# Side-chain edits in a minibinder for leucyl/phenylalanyl-tRNA--protein transferase

The starting design is a 93-residue minibinder that rests mainly through its first and third helices against loops and strands of bacterial leucyl/phenylalanyl-tRNA--protein transferase. All structures and binding outcomes here are computed predictions, not measurements.

Target sequence: MPLTWLDPRNDDQPFPAPSHALTEPDGLLAAGGNLSPRRLLHAYRQGIFPWYSDGQPILWWSPNPRLVLFPEGINISRSLRKTLRNGPFTVTADAAFETVISACAAPRGPDEGTWITPEMRRAYCRLHRLGHAHSIETWQNGQLVGGLYGVAVGRVFYGESMFSGTSNASKVALAALAIQLRRWHFAVIDCQVRTDHLLSLGAVDIPRETFLQLLNRYCPLPGREGSWRLDDDWLIDLILTPPP

Starting design: MLIKIKRVGNKYYLKLIDGDDVKEATYPADLPPDDDPEEKAQIMLVGGVLAHMKFGPKVLDAAVTFDYMGEIQTFESLKDFFKYVMDELFKHQ

Structure prediction before any mutation:
Amino acid sequence: MPLTWLDPRNDDQPFPAPSHALTEPDGLLAAGGNLSPRRLLHAYRQGIFPWYSDGQPILWWSPNPRLVLFPEGINISRSLRKTLRNGPFTVTADAAFETVISACAAPRGPDEGTWITPEMRRAYCRLHRLGHAHSIETWQNGQLVGGLYGVAVGRVFYGESMFSGTSNASKVALAALAIQLRRWHFAVIDCQVRTDHLLSLGAVDIPRETFLQLLNRYCPLPGREGSWRLDDDWLIDLILTPPP
Amino acid sequence: MLIKIKRVGNKYYLKLIDGDDVKEATYPADLPPDDDPEEKAQIMLVGGVLAHMKFGPKVLDAAVTFDYMGEIQTFESLKDFFKYVMDELFKHQ
């Protein structure tokens, strides 16, 4: 199928069905358009996300299979559990969104570029101000040492990126996110593409069609709009649920 | 630094030349060959994206040749290549 080109001035132009995505490169579905809140939220509801480097057109993806983390399926190792209970970290939500996304955008190695362009950073900060994008922050001694950010639509959370400035800091943020999202009855955390790091934390590949069925069911449900705050007692779930 | 993108039949052949360092890759192509300008621009876009993914973001400033069944186009950078492709695709919007 030909690759669909989106008019940058038409926020309402429909995406092609995700089944039209290329197999090589896996999931490439469309190009062009814009990063308006309306365009971005429209994409997320259909299992589509932007992913491109500076200098490229905006590229839109829906890979198959899709990597997801079910909140109840997070693998919290014995050592991570000890770190959460007794460690040096405190965790917040929506306290430092711009700082988190900026840390995620920083290059991490000579062969690793960044897929978070200045335009995407501005777009996600706008989504955050509108109450659709959220961050989880891991703090140590008053310093931001890890975190993650993503987009929420209904009861689906789309994990965009995370960073770890100190050992385990991103895992702490992800554990807090999963525990809170379980309490809020979120169905799934979208991880988009496979990584060994997320697999070790309990993420699984599912068929794209299965993922889209979850979106159709859970995106229309009421979610947690506006600024997020973790429950004061979110850690008690670890104490009451011993490791497997 | 030079990226060579070649589309022949149902395959892309990619080559990165950086001094004496040469890297190559071959990918299947989902889009059939087509001489229609709009379809050719889509074939070019996919080739450029594959090259960028394979060789990394540092190659955005690399010169590019695109060989389409023996017809060669050149670009001063991969960014210029993508600009050309986008202009071709939106020429008739």

Binder helix 1 lies across target Leu3, Leu22, Pro25, Leu59 and Trp61, while helix 3 covers target Trp5, Gln56 and Pro57. Strand 3 and the following loop meet target residues 22 to 24.

Each variant is made from, and compared with, the parent sequence, meaning the best design so far. Residues belong to the binder unless marked as the target's.

## Val46Trp + Lys79Thr

Problem: What happens with a larger side chain in helix 1 and a shorter one in helix 3?

Solution: Val46Trp + Lys79Thr severely underperforms in silico, and the binder cannot be placed reliably. In the parent sequence, Val46 rests on target Leu22, while Lys79 only grazes target Asp54 and Gly55. Tryptophan may be too bulky here, though the edits are not separated.

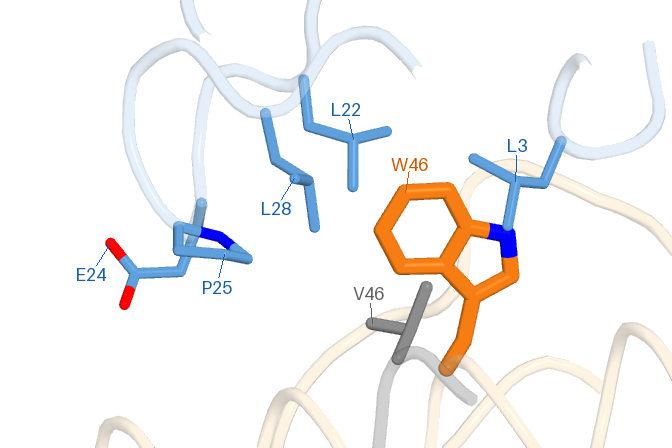
Val46Trp near target Leu3, Leu22 and Leu28, with the old side chain gray, the new one orange and target residues blue. Dashes in these pictures mark polar contacts in a single prediction; the description keeps to bonds found in a majority of the models.

## Asp30Glu + Met86Glu

Problem: How does glutamate fare at these loop and helix 3 positions?

Solution: Asp30Glu + Met86Glu is predicted to improve binding and becomes the parent sequence. Glu30 keeps aspartate's hydrogen bonds to target Thr23 and adds one to the backbone of target Glu24, plausibly through its longer reach. Glu86 retains methionine's contact with target Trp5 but leaves target Pro57. Either edit could supply the gain.

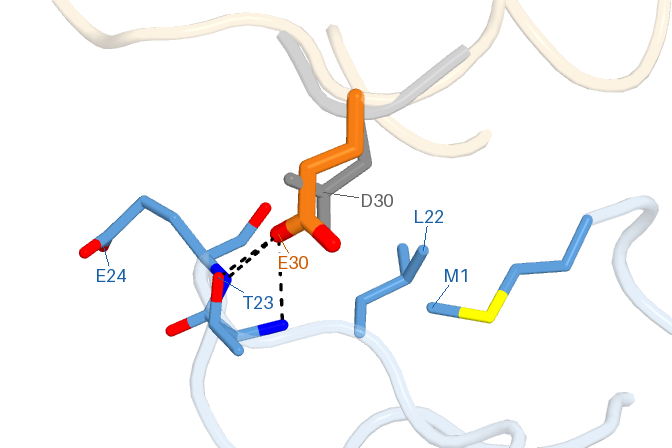
Asp30Glu beside target Leu22, Thr23 and Glu24.

## Phe82Ser

Problem: What follows when a helix 3 ring becomes a small polar group?

Solution: Phe82Ser is predicted to be deleterious. Phenylalanine lies against target Gln56 and Pro57, whereas serine only brushes them, suggesting that the ring supplies useful packing. Glu30 also loses its hydrogen bond to target Glu24.

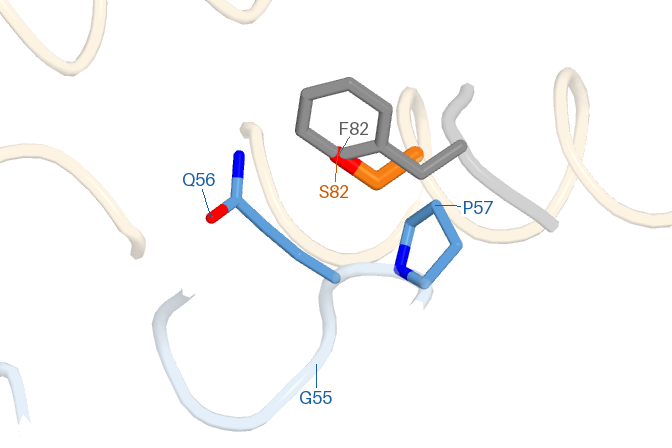
Phe82Ser with target Gly55, Gln56 and Pro57.

## Glu86Leu

Problem: How does a nonpolar residue compare with glutamate at position 86?

Solution: Glu86Leu underperforms in silico. Leucine keeps the contact with target Trp5 and adds target Pro57, while Lys79 leaves target Gly55. These contacts do not readily explain the decline.

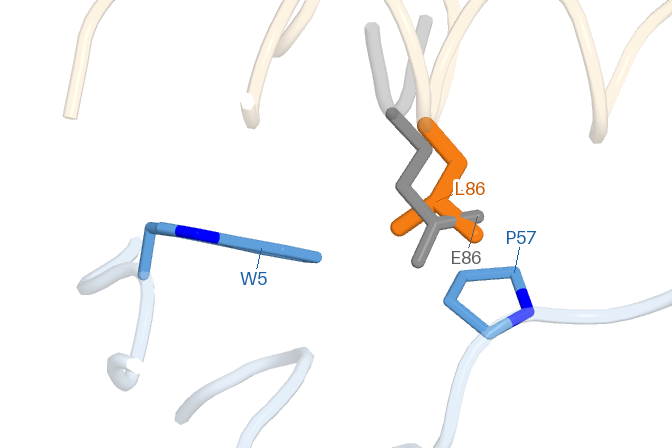
Glu86Leu next to target Trp5 and Pro57.

## Leu50Val + Glu86Tyr

Problem: What comes of shortening position 50 while making position 86 aromatic?

Solution: Leu50Val + Glu86Tyr is predicted to impair binding sharply. Leu50 spans target Glu24 and Pro25, but valine reaches only the proline, and Tyr27 also loses target Glu24. Tyr86 touches target Pro57 as well as target Trp5. Thinner packing around position 50 and the loss of glutamate may both contribute.

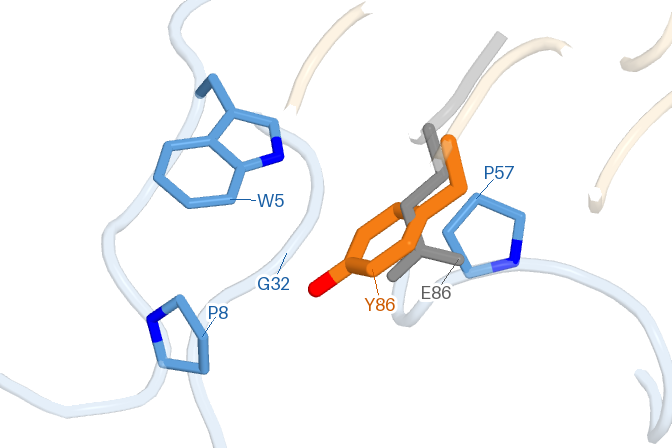
Glu86Tyr among target Trp5, Pro8 and Pro57.

## Phe82Val

Problem: How does a compact nonpolar side chain do at position 82?

Solution: Phe82Val underperforms the parent sequence in silico. Valine keeps target Gln56 but trades target Pro57 for target Gly55. Farther along the helix, Glu86 and Phe90 lose target Trp5 and Pro8, respectively. Together with the serine variant, this suggests that the ring's size matters.

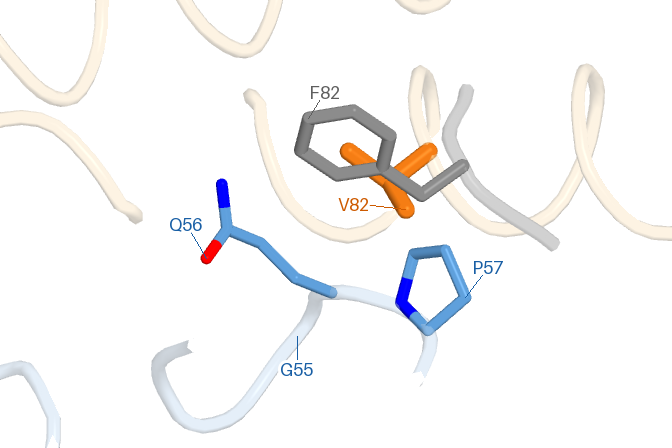
Phe82Val beside target Gly55, Gln56 and Pro57.

## Leu31Trp

Problem: What does a large ring do in the loop after strand 3?

Solution: Leu31Trp is predicted to impair binding. Leucine touches target Pro2, and tryptophan extends this to target Met1 and Leu22. The added contacts leave the result unexplained, a reminder that touching more surface need not mean a better fit.

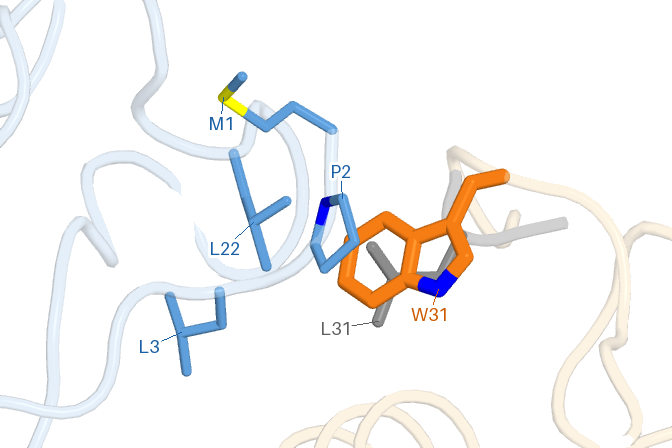
Leu31Trp with target Met1, Pro2 and Leu22.

## Val46Met

Problem: How does position 46 respond to a longer, flexible side chain?

Solution: Val46Met is predicted to be strongly deleterious. Methionine reaches beyond target Leu22 to target Leu3 and Leu28, but Val49 loses target Trp61 and Leu50 loses target Glu24. Extra bulk probably disturbs the seating of helix 1, which would also fit the tryptophan variant at this position.

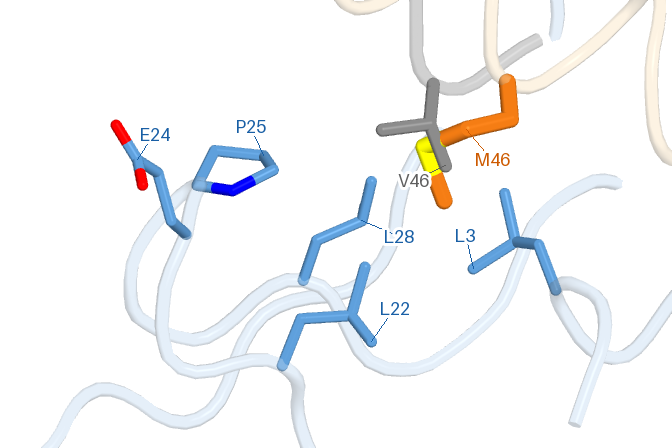
Val46Met amid target Leu3, Leu22 and Leu28.

## Tyr27Trp + Leu45Glu

Problem: What results from a larger ring in strand 3 and an acid in helix 1?

Solution: Tyr27Trp + Leu45Glu underperforms by a wide margin in silico, yielding no dependable bound arrangement. In the parent sequence, Tyr27 meets target Glu24, and Leu45 meets target Leu3 and Trp5. Burying a charge against that nonpolar pair is likely costly, although Trp27 may share the blame.

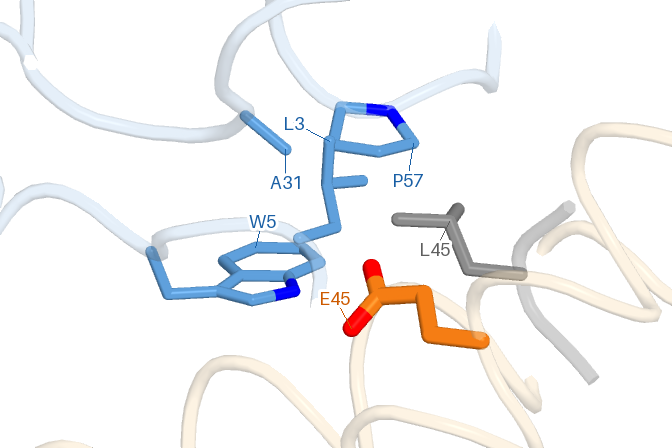
Leu45Glu near target Leu3, Trp5 and Pro57.

## Leu60Ser

Problem: What is the effect of serine at this helix 2 position?

Solution: Leu60Ser is predicted to be deleterious. Leucine only skims target Ser53 and Asp54, yet with serine, which meets target Gly55, the binder shifts. Pro28 loses target Glu24, and Glu30 loses target Leu22 and its hydrogen bond to the backbone of target Thr23. Leucine may therefore support the interface indirectly.

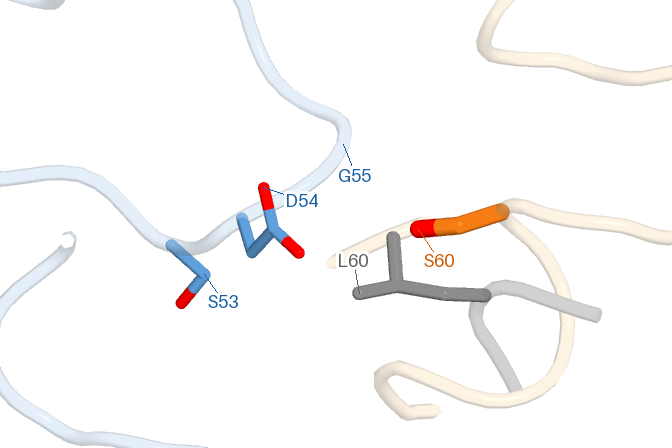
Leu60Ser alongside target Ser53, Asp54 and Gly55.

## Gln42Lys

Problem: What happens when a helix 1 amide gives way to a positive charge?

Solution: Gln42Lys greatly outperforms the parent sequence in silico and is carried forward. Lysine preserves glutamine's packing on target Leu3 and the hydrogen bond to its backbone, but leaves target Pro2. Leu45 gains target Pro57 and Leu59. A charged donor may suit the backbone carbonyl better, and the helix may settle more snugly.

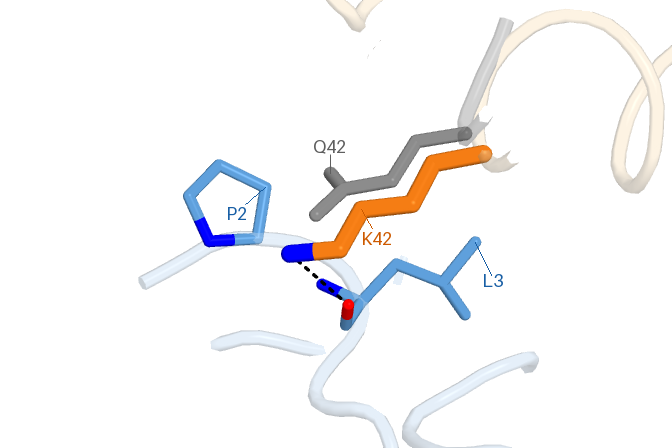
Gln42Lys beside target Pro2 and Leu3.

## Asp34Ser + Glu38Phe

Problem: Does replacing two acids, in a loop and in helix 1, make a difference?

Solution: Asp34Ser + Glu38Phe is predicted to be beneficial, and both edits join the parent sequence. Neither acid touches the target consistently, nor does Ser34. Phe38 settles against target Trp5, which gains a hydrogen bond from Gln93 and loses contact with Glu86. Aromatic packing is a plausible reason, but neither edit is tested alone.

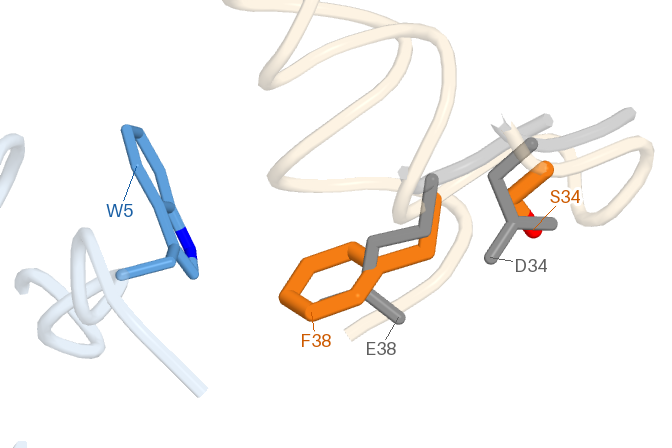
Asp34Ser + Glu38Phe shown with target Trp5.

## Pro28Val + Leu45Arg

Problem: How do valine in strand 3 and arginine in helix 1 fare together?

Solution: Pro28Val + Leu45Arg is predicted to impair binding severely, leaving the binder's placement uncertain. In the parent sequence, Pro28 touches target Glu24, and Leu45 touches target Pro57 and Leu59. Both charges tried at position 45 accompany large losses, suggesting a nonpolar preference, though each comes with a second edit.

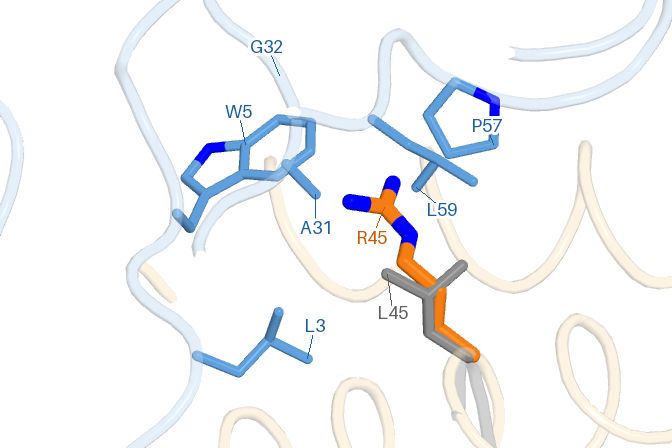
Leu45Arg, overlaid on the parent sequence's pose, near target Trp5, Pro57 and Leu59.

## Leu45Phe + Glu86Asp

Problem: What about a ring at position 45 with a shorter acid at 86?

Solution: In silico, Leu45Phe + Glu86Asp underperforms heavily. Phenylalanine adds target Trp5 and Ala31 to leucine's contacts, but Phe38 loses that tryptophan. Asp86 hardly reaches target Pro57, where glutamate rested. Crowding by the ring, the shorter acid, or both could be responsible.

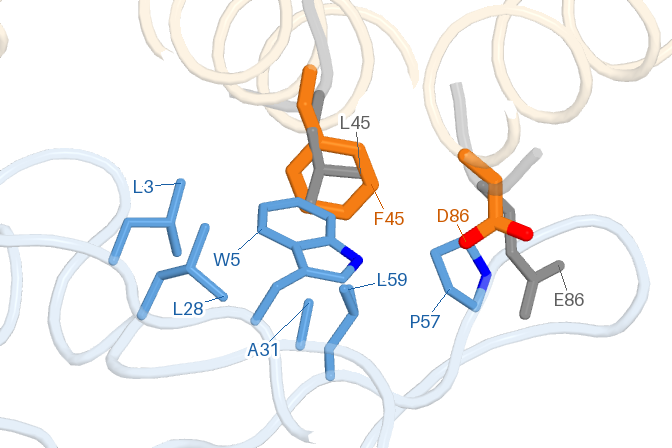
Leu45Phe + Glu86Asp with target Trp5, Ala31, Pro57 and Leu59.

## Leu31Phe + Lys42Leu

Problem: What follows from an aromatic position 31 and a nonpolar position 42?

Solution: Leu31Phe + Lys42Leu is predicted to be deleterious. Leu42 still touches target Leu3, but its side chain cannot form lysine's hydrogen bond. Phe31 exchanges target Leu3 for target Leu22, and Leu45 loses target Leu59. The missing bond may matter, as may the ring, given the earlier Leu31Trp result.

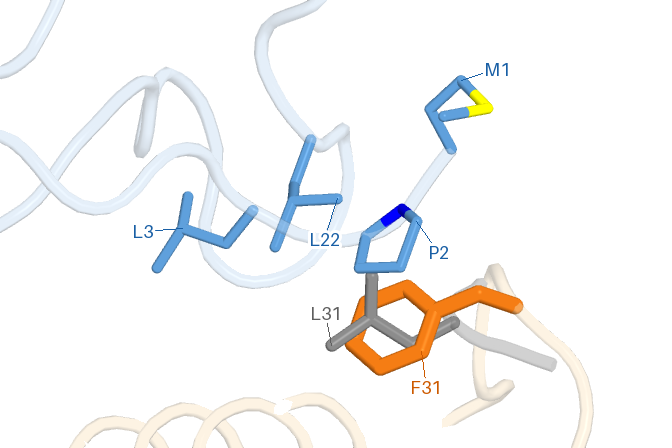
Leu31Phe near target Pro2, Leu3 and Leu22.

## Asp30Glu + Asp34Ser + Glu38Phe + Gln42Lys + Met86Glu

The best design carries these five edits. It far outperforms the start in silico, and its interface is predicted with confidence.

Final design: MLIKIKRVGNKYYLKLIDGDDVKEATYPAELPPSDDPFEKAKIMLVGGVLAHMKFGPKVLDAAVTFDYMGEIQTFESLKDFFKYVEDELFKHQ

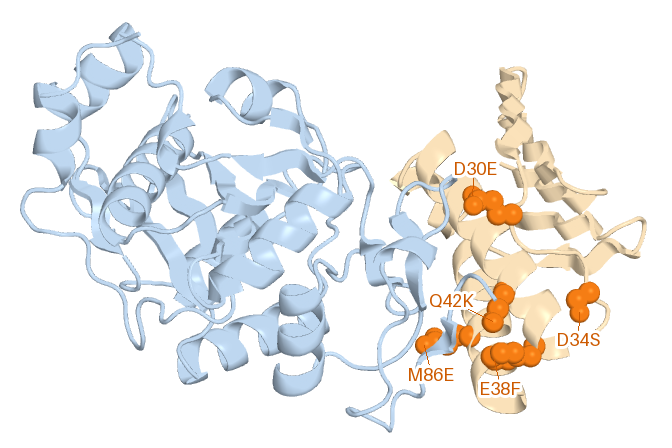
The final complex, with the target pale blue, the binder pale orange and side chains that differ from the start as orange spheres.

Against this target, the predictions favor a helix 1 face of modestly sized nonpolar side chains. Leu45, Val46, Val49, Leu50 and Met53 together cover target Leu22, Pro25, Pro57, Leu59 and Trp61.

Around that face, they favor hydrogen bonds from Lys42 to the backbone of target Leu3, and from Glu30 to target Thr23 and Glu24. Aromatic rings suit position 82, against target Gln56 and Pro57, and position 38, against target Trp5, although the support for Glu30 and Phe38 comes from paired edits. Glutamate is preferred to leucine at 86.

The predictions discourage extra bulk at 31 or 46 and smaller residues at 60 or 82. Less certainly, they also argue against a charge or ring at 45 and a shorter side chain at 50.